A site built largely from β-strands poses a double chemical problem. Exposed backbone groups need hydrogen-bond partners at the proper spacing, while the aromatic, aliphatic and charged side chains around them need compatible neighbors. The site here belongs to a bacterial tautomerase cis-CaaD-like domain-containing protein, and its partner is a 65-residue minibinder. Every structure and binding effect described here is computed, not measured.

Target sequence: MIEFLCTVQEGCIPENMREELESAIEKTSISILGSAKGPFSISWTEIPRDFGFRGGKPTTTSHVRGQIPDGCDSETRERLMKEIGARWYDITGQTEDELIVAARDEGWKGNTITSS

Starting binder: MTRTERLLKLADKLLEDFKEAVGDPELTIETTVFLFDVKNGKVYIDYADDYAEKVVIIKVRENLN

Computed backbone of the complex, before any changes:
């Protein structure tokens, strides 16, 4: 299973870009990880402006959080994250100041911290 | 207290849980991202600087175009 959750803030990523972003992330994931890694899914969450905090300050940062099958080596993981970031930049213009891309193992313990 | 101050106070509490979960006691508010999805009652937490290395690599590739 390859899953991505894209968390964006209201007004930052127009809806007309989202289909293009989904296609780019899926194509990149299949190209780098291989189609045999199971089904691919992307979901979107939109949060209110100023409800994202980076470095202790409200920001417009988008967060592309990937969960990929356990055992991906660090070189392949880095290529995946780099390529997704490049495609996101090409489509939206968001750079490192406004984007975080992560590709975590399904078993990563940080994946279990959610909910208020 | 302002909304921003309330959210940061909550982030301080959640940071301690995140540090324990990932085994990284050196994390701070400055090195962590918090995304408050209030409609769904969730907060997404991650490292703030993972992308920095990847963005540097991306910039080099684009300059080679």
């Amino acid at each position: 299973m390859i899953e991505f959750l894209c968390t964006v803030q209201e007004g930052c990523i127009p809806e007309n870009m989202r289909e293009e972003l989904e296609s780019a992330i899926e194509k990149t994931s299949i190209s780098i990880l291989g189609s045999a890694k199971g089904p691919f899914s992307i979901s979107w969450t939109e949060i209110p402006r100023d409800f994202g905090f980076r470095g202790g300050k409200p920001t417009t940062t988008s967060h592309v959080r990937g969960q990929i099958p356990d055992g991906c080596d660090s070189e392949t993981r880095e290529r995946l994250m780099k390529e997704i970031g490049a495609r996101w930049y090409d489509i939206t213009g968001q750079t490192e100041d406004e984007l975080i891309v992560a590709a975590r193992d399904e078993g990563w313990k940080g994946n279990t911290i959610t909910s208020s | 207290m302002t909304r921003t101050e309330r959210l940061l106070k909550l982030a301080d509490k959640l940071l301690e849980d995140f540090k324990e979960a990932v085994g990284d006691p050196e994390l701070t508010i400055e090195t962590t991202v918090f995304l408050f999805d209030v409609k769904n009652g969730k907060v997404y937490i991650d490292y703030a600087d993972d992308y920095a290395e990847k963005v540097v690599i991306i910039k080099v590739r684009e300059n080679l175009n």

Target residues are always labeled as such, and all others belong to the binder. In the starting design, which is the first lead, helix 1 lies against target F51, F53, W108 and I113. In strand 1, F34 and F36 pair with the backbone of target F53 and F51.

## Candidate 1: A21Y, G41T, I58L

With A21Y, G41T and I58L, the binder is predicted to bind much more weakly. In the current lead, helix residue A21 rests against target I113, G41 in strand 2 shares a backbone hydrogen bond with target S116, and I58 in strand 3 has no consistent partner. The candidate cannot be placed reliably. Tyrosine may be too large, or threonine may resist a conformation that glycine allows, but these effects cannot be separated.

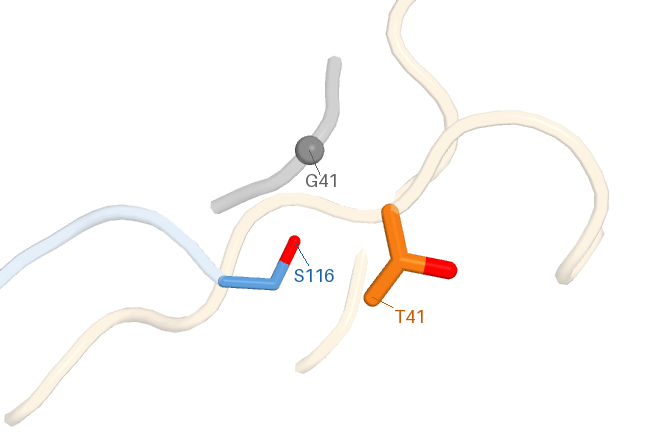
G41T near target S116, laid onto the lead's pose, with the old residue gray, the new one orange and the target blue. Throughout, dashed lines are the polar contacts of just the one model drawn; the text goes by what most predictions agree on, which may be fewer bonds.

## Candidate 2: F34L, L35I, K54I

The combination of F34L, L35I and K54I comes out far behind in the prediction. F34 ordinarily pairs with the backbone of target F53, L35 nestles among target T7, I47 and H63, and loop residue K54 has no regular contact. No dependable complex emerges after the mutations. Isoleucine branches closer to the backbone than leucine and might spoil the fit of strand 1, though either other mutation could contribute.

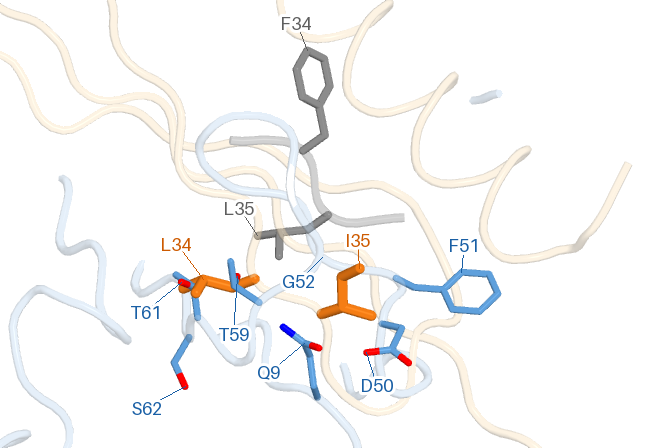
L35I and F34L laid onto the lead's pose, with target residues including Q9, F51, G52 and T61.

## Candidate 3: D46S

D46S alone makes binding less likely, by the model. The aspartate in strand 2 hydrogen-bonds to target H63 and forms a salt bridge with target R104, whereas serine just lies against target I100. A48 also loses its hydrogen bond to target R54. New contacts from K59 to target T112 and S115 apparently do not repay these polar losses, and the starting design remains the lead.

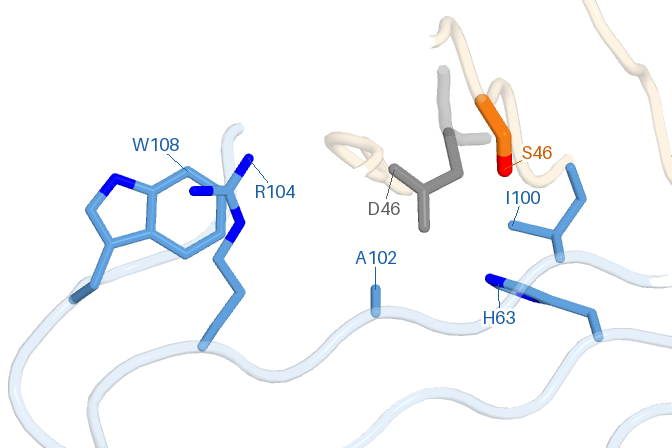
D46S among target H63, I100, A102, R104 and W108.

## Candidate 4: D50A

The D50A candidate is predicted to bind more tightly. In the loop after strand 2, D50 only grazes target V101. Alanine makes a backbone hydrogen bond with that residue and sits against target E96, while neighboring Y51 reaches target K82. Removing a negative charge near a glutamate plausibly lets the loop approach closely enough to pair. D50A is carried forward.

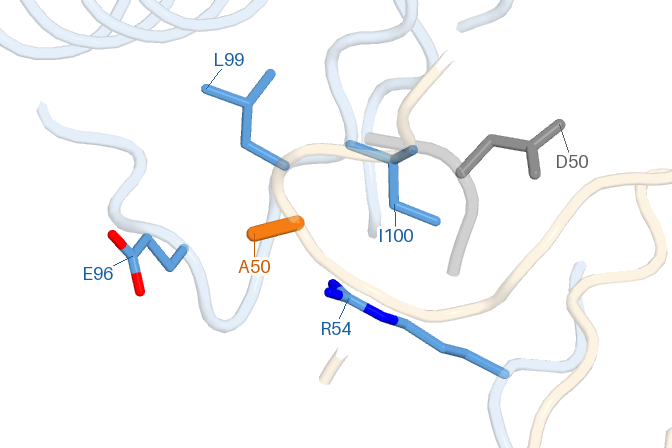
D50A near target R54, E96, L99 and I100, with the old binder laid onto the new pose.

## Candidate 5: D46S, Y47P

Together, D46S and Y47P come out ahead in the prediction. Serine gives up the salt bridge to target R104 but keeps a hydrogen bond to target H63. Position 47, also in strand 2, has only glancing contact as either residue. The binder shifts: Y51 hydrogen-bonds to target E96, E53 meets target R77 and the backbone of target R104, and F18 leaves target W108.

Since D46S alone is unfavorable in the starting design, its effect may depend on the proline, the earlier D50A or both. Alternatively, proline may outweigh a continuing cost. Both mutations enter the current lead.

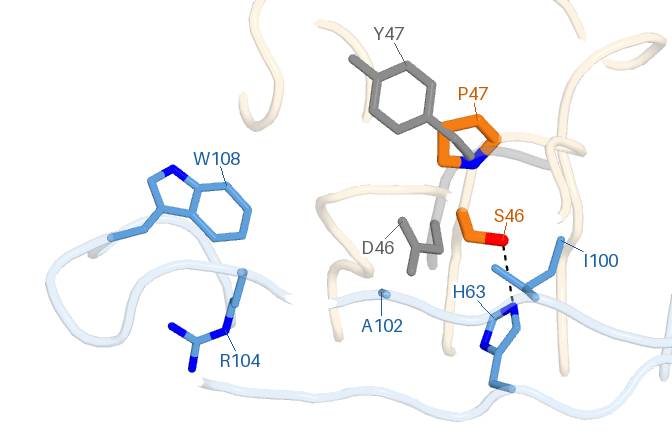
D46S and Y47P beside target H63, I100, A102, R104 and W108.

## Candidate 6: T31D, D49P, K59E

Introducing T31D, D49P and K59E leaves predicted binding about the same. Loop positions 31 and 49 have little or no target contact before or after. In strand 3, glutamate loses the lysine's contact with target T112 but preserves backbone pairing with target I113 and S115, which may explain why the charge reversal is tolerated here. The lead is unchanged.

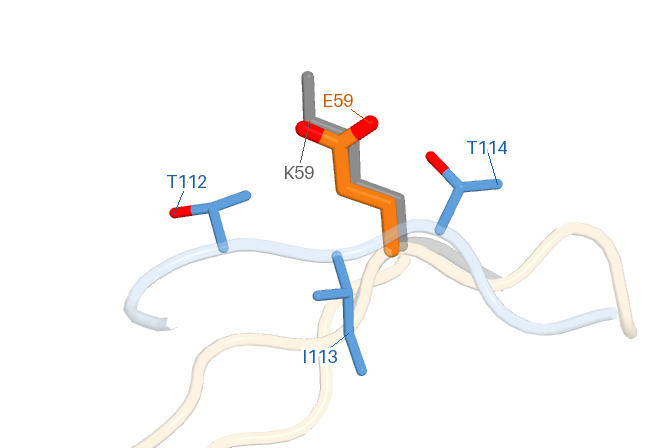
K59E alongside target T112, I113 and T114.

## Candidate 7: T32Q

By the model, T32Q leaves the binder much less likely to bind. Both residues make the same backbone hydrogen bond from strand 1 to target G55, so local contacts do not explain the drop. Elsewhere, A21 gains target I113, but V22, Y44 and I57 lose side-chain contact with target W108, T45 and T112, respectively. Threonine favors extended backbones and may help hold the binder's shape.

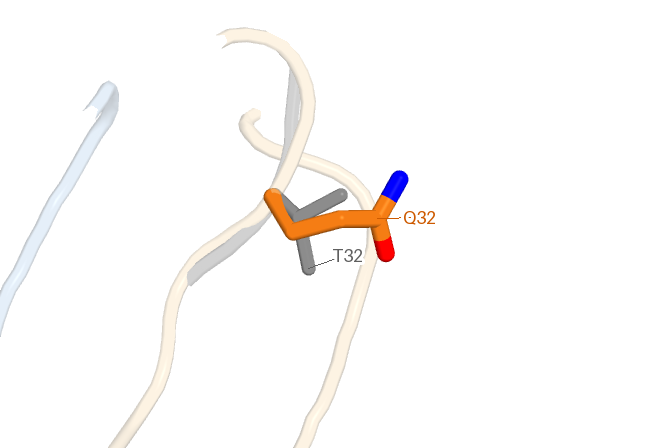
T32Q, with no target residue near enough to be drawn.

## Candidate 8: I29E, I58T

Much weaker binding is predicted for I29E with I58T. Loop position 29 skims target G55 and G56 either way. I58 now lies against target I113 and S115, and threonine keeps only the former, adding a hydrogen bond to its backbone. V22 loses target W108, and S46 loses its hydrogen bond to target H63. Both mutations remove hydrophobic bulk, which could loosen the fold or the interface despite the new bond.

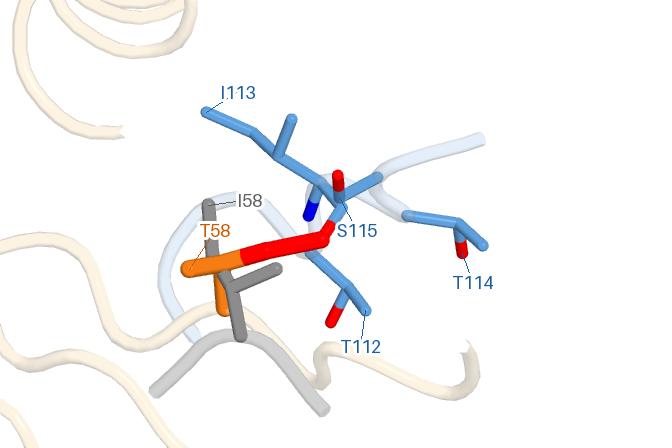
I58T beside target T112, I113, T114 and S115.

## Candidate 9: V38P, I45V, D49G

A binder carrying V38P, I45V and D49G is more likely to bind, by the model. Proline retains valine's loop contacts with target P48 and F51, while positions 45 and 49 stay at the fringe of the interface. V55 gains target A102, and S46 gives up its hydrogen bond to target H63. These small changes do not clearly explain the gain. Proline may stiffen one loop while glycine eases a turn in another. All three mutations are kept.

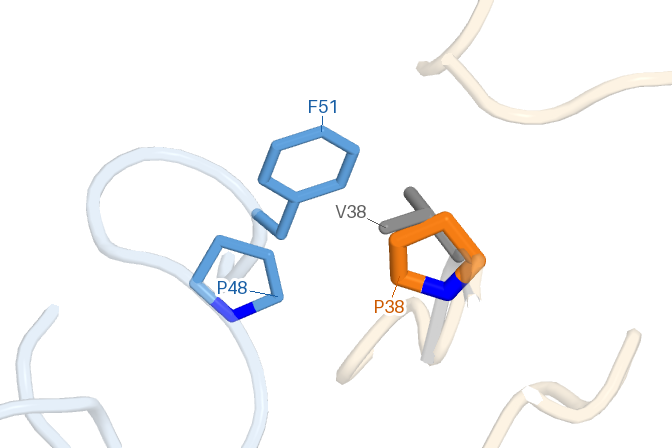
V38P against target P48 and F51.

## Candidate 10: D17E, V55T

D17E plus V55T comes out roughly level with the current lead in the prediction. The longer E17 reaches from the helix to hydrogen-bond with target S115 and S116. Loop residue V55 touches target H63, R65 and A102, and the similarly shaped threonine adds hydrogen bonds to the first two. K59, however, loses a hydrogen bond to target S115. The new bonds may merely replace bonds to water, and neither mutation is adopted.

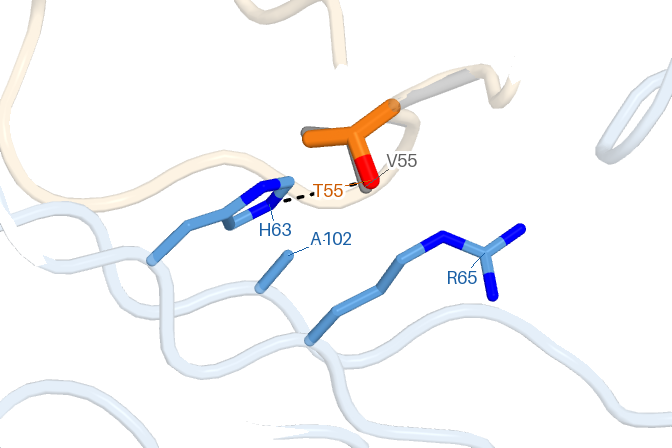
V55T among target H63, R65 and A102.

## Candidate 11: G49D, A50Q, V55E

Predicted binding hardly changes with G49D, A50Q and V55E. Position 49 stays peripheral, and Q50 preserves alanine's contacts with target E96 and V101. E55 forms salt bridges with target R65 and R104, but Y51 loses its hold on target E96 and V101. The gains and losses may cancel, and the current lead stands.

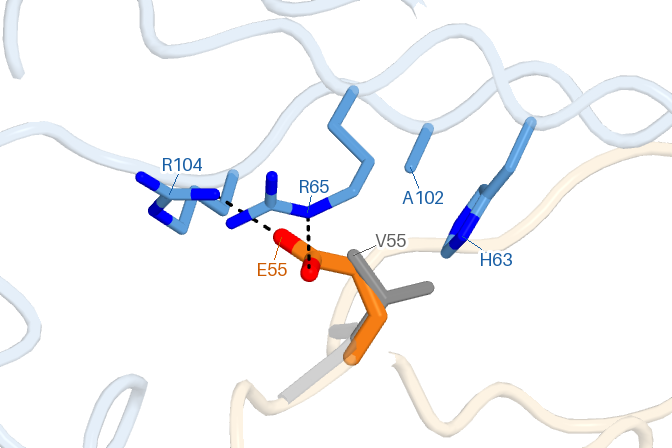
V55E with target H63, R65, A102 and R104.

## Candidate 12: K59R

K59R falls far behind in the prediction. Lysine lies along target T112 while its backbone pairs with target I113 and S115, but the arginine variant has no trustworthy placement. Charge is conserved, so the broader guanidinium group may be hard to accommodate, although no contact confirms this.

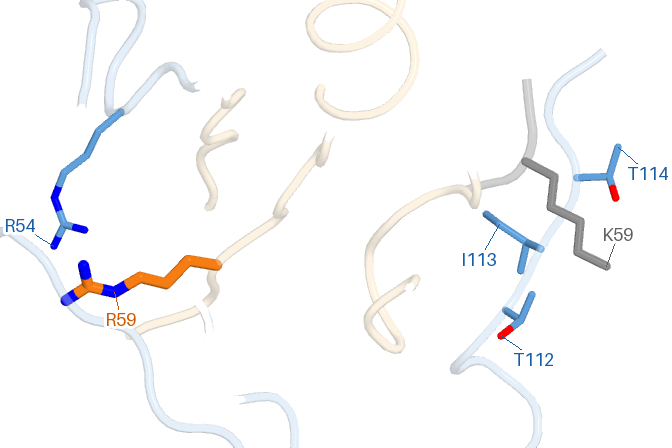
K59R laid onto the lead's pose, near target R54, T112, I113 and T114.

## Candidate 13: S46Y, A52I

With S46Y and A52I, the design is predicted to bind more weakly. Tyrosine adds target H63 to serine's contact with target I100. In the loop, I52 also reaches target I100 and retains backbone pairing with target V101 and A103. Meanwhile V22, L35 and V55 lose target W108, T7 and A102, respectively. Two larger residues crowding the same patch may push other parts of the binder away.

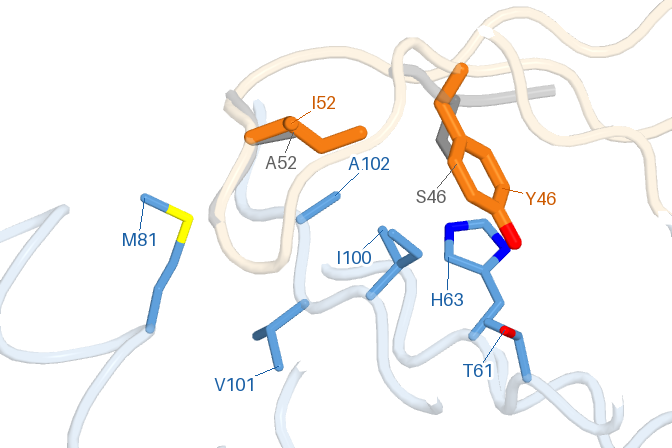
A52I and S46Y with target T61, H63, M81, I100, V101 and A102.

## Candidate 14: V22E, A52V, I57Y

The model rates binding far less likely after V22E, A52V and I57Y. On the helix, glutamate abandons valine's hydrophobic contact with target W108. V52 touches target A102 but no longer pairs with target A103. In strand 3, Y57 keeps its backbone bonds but loses isoleucine's contact with target R65. Each position gives something up, so no single mutation can be blamed.

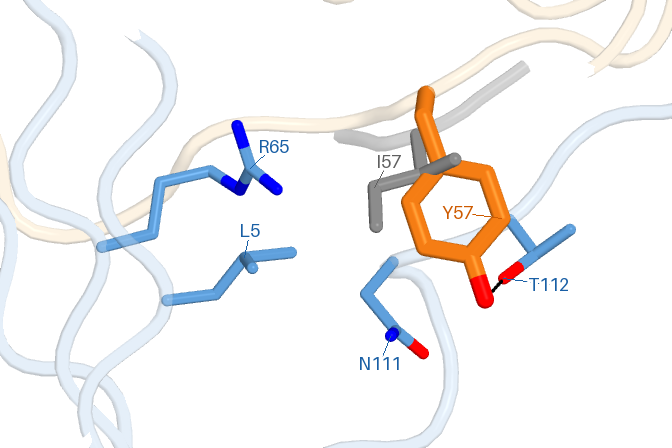
I57Y near target L5, R65, N111 and T112.

## Candidate 15: K59T

K59T is predicted to weaken binding greatly. The lead's contacts with target T112, I113 and S115 cannot be compared, because the variant's position is uncertain. Threonine usually suits strands, yet both it and arginine fare poorly here, while glutamate is tolerated alongside other mutations. Side-chain shape may matter more than charge, but the cause is unresolved.

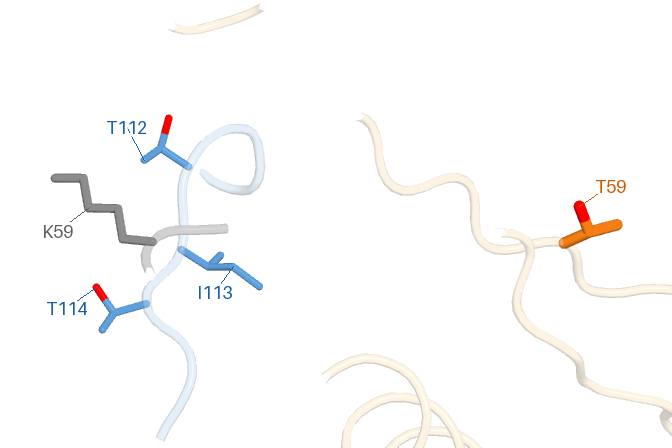
K59T laid onto the lead's pose, beside target T112, I113 and T114.

## Candidate 16: F36R

F36R puts the candidate far behind the current lead in the prediction. F36 both pairs with the backbone of target F51 and presses against the rings of target F51 and F53. With arginine, no convincing complex is found. Replacing a ring with a flexible, charged group probably disrupts this aromatic cluster.

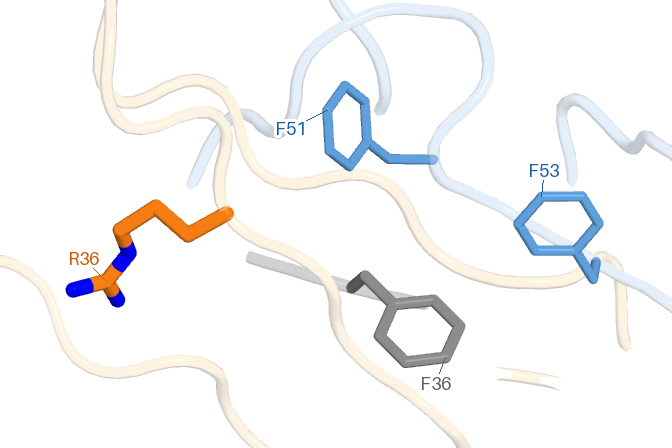
F36R laid onto the lead's pose, with target F51 and F53.

## Candidate 17: A52M

A52M makes little difference to predicted binding. Methionine keeps alanine's backbone bonds to target V101 and A103 and adds contact with target I100. There appears to be room for a flexible, unbranched side chain, though no clear reward, and alanine is retained.

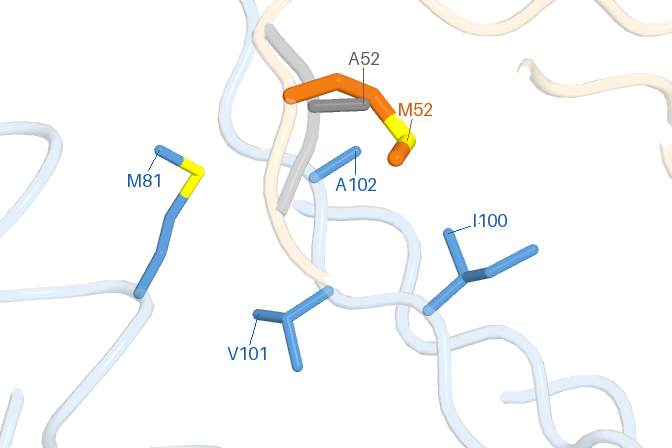
A52M beside target M81, I100, V101 and A102.

## The overall lead

Candidate 9 is the best design in the series and comes out far ahead of the start in the prediction. It carries V38P, I45V, D46S, Y47P, D49G and D50A, and its interface is modeled with confidence.

Final sequence: MTRTERLLKLADKLLEDFKEAVGDPELTIETTVFLFDPKNGKVYVSPAGAYAEKVVIIKVRENLN

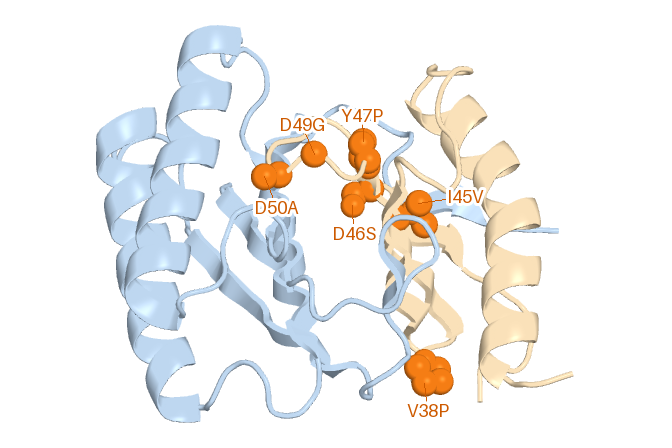
The final complex, with the target pale blue, the binder pale orange and side chains that differ from the start as orange spheres.

## What this target wants

The predictions favor backbone pairing along three stretches. T32, F34 and F36 pair with target G55, F53 and F51; A50 and A52 with target V101 and A103; and I57 and K59 with target N111, I113 and S115. Nonpolar side chains surround these bonds. Aromatic F36, helped by L7, L8 and P38, covers the patch at target F51 and F53, while L35 meets target I47, V22 meets target W108 and I58 meets target I113.

Near target E96, the predictions prefer an uncharged residue at position 50, with Y51 reaching target M81 and K82. They favor S46 with P47, and P38 with V45 and G49, as combinations. Position 52 accepts alanine or methionine. Position 55 tolerates polar or acidic residues in the combinations tried, without a net gain from the extra bonds.

The clearest things to avoid are arginine at 36, glutamine in place of T32, and arginine or threonine in place of K59. Evidence from combined mutations also argues, less firmly, against enlarging positions 46 and 52 together or making the hydrophobic positions 22, 29 and 58 polar.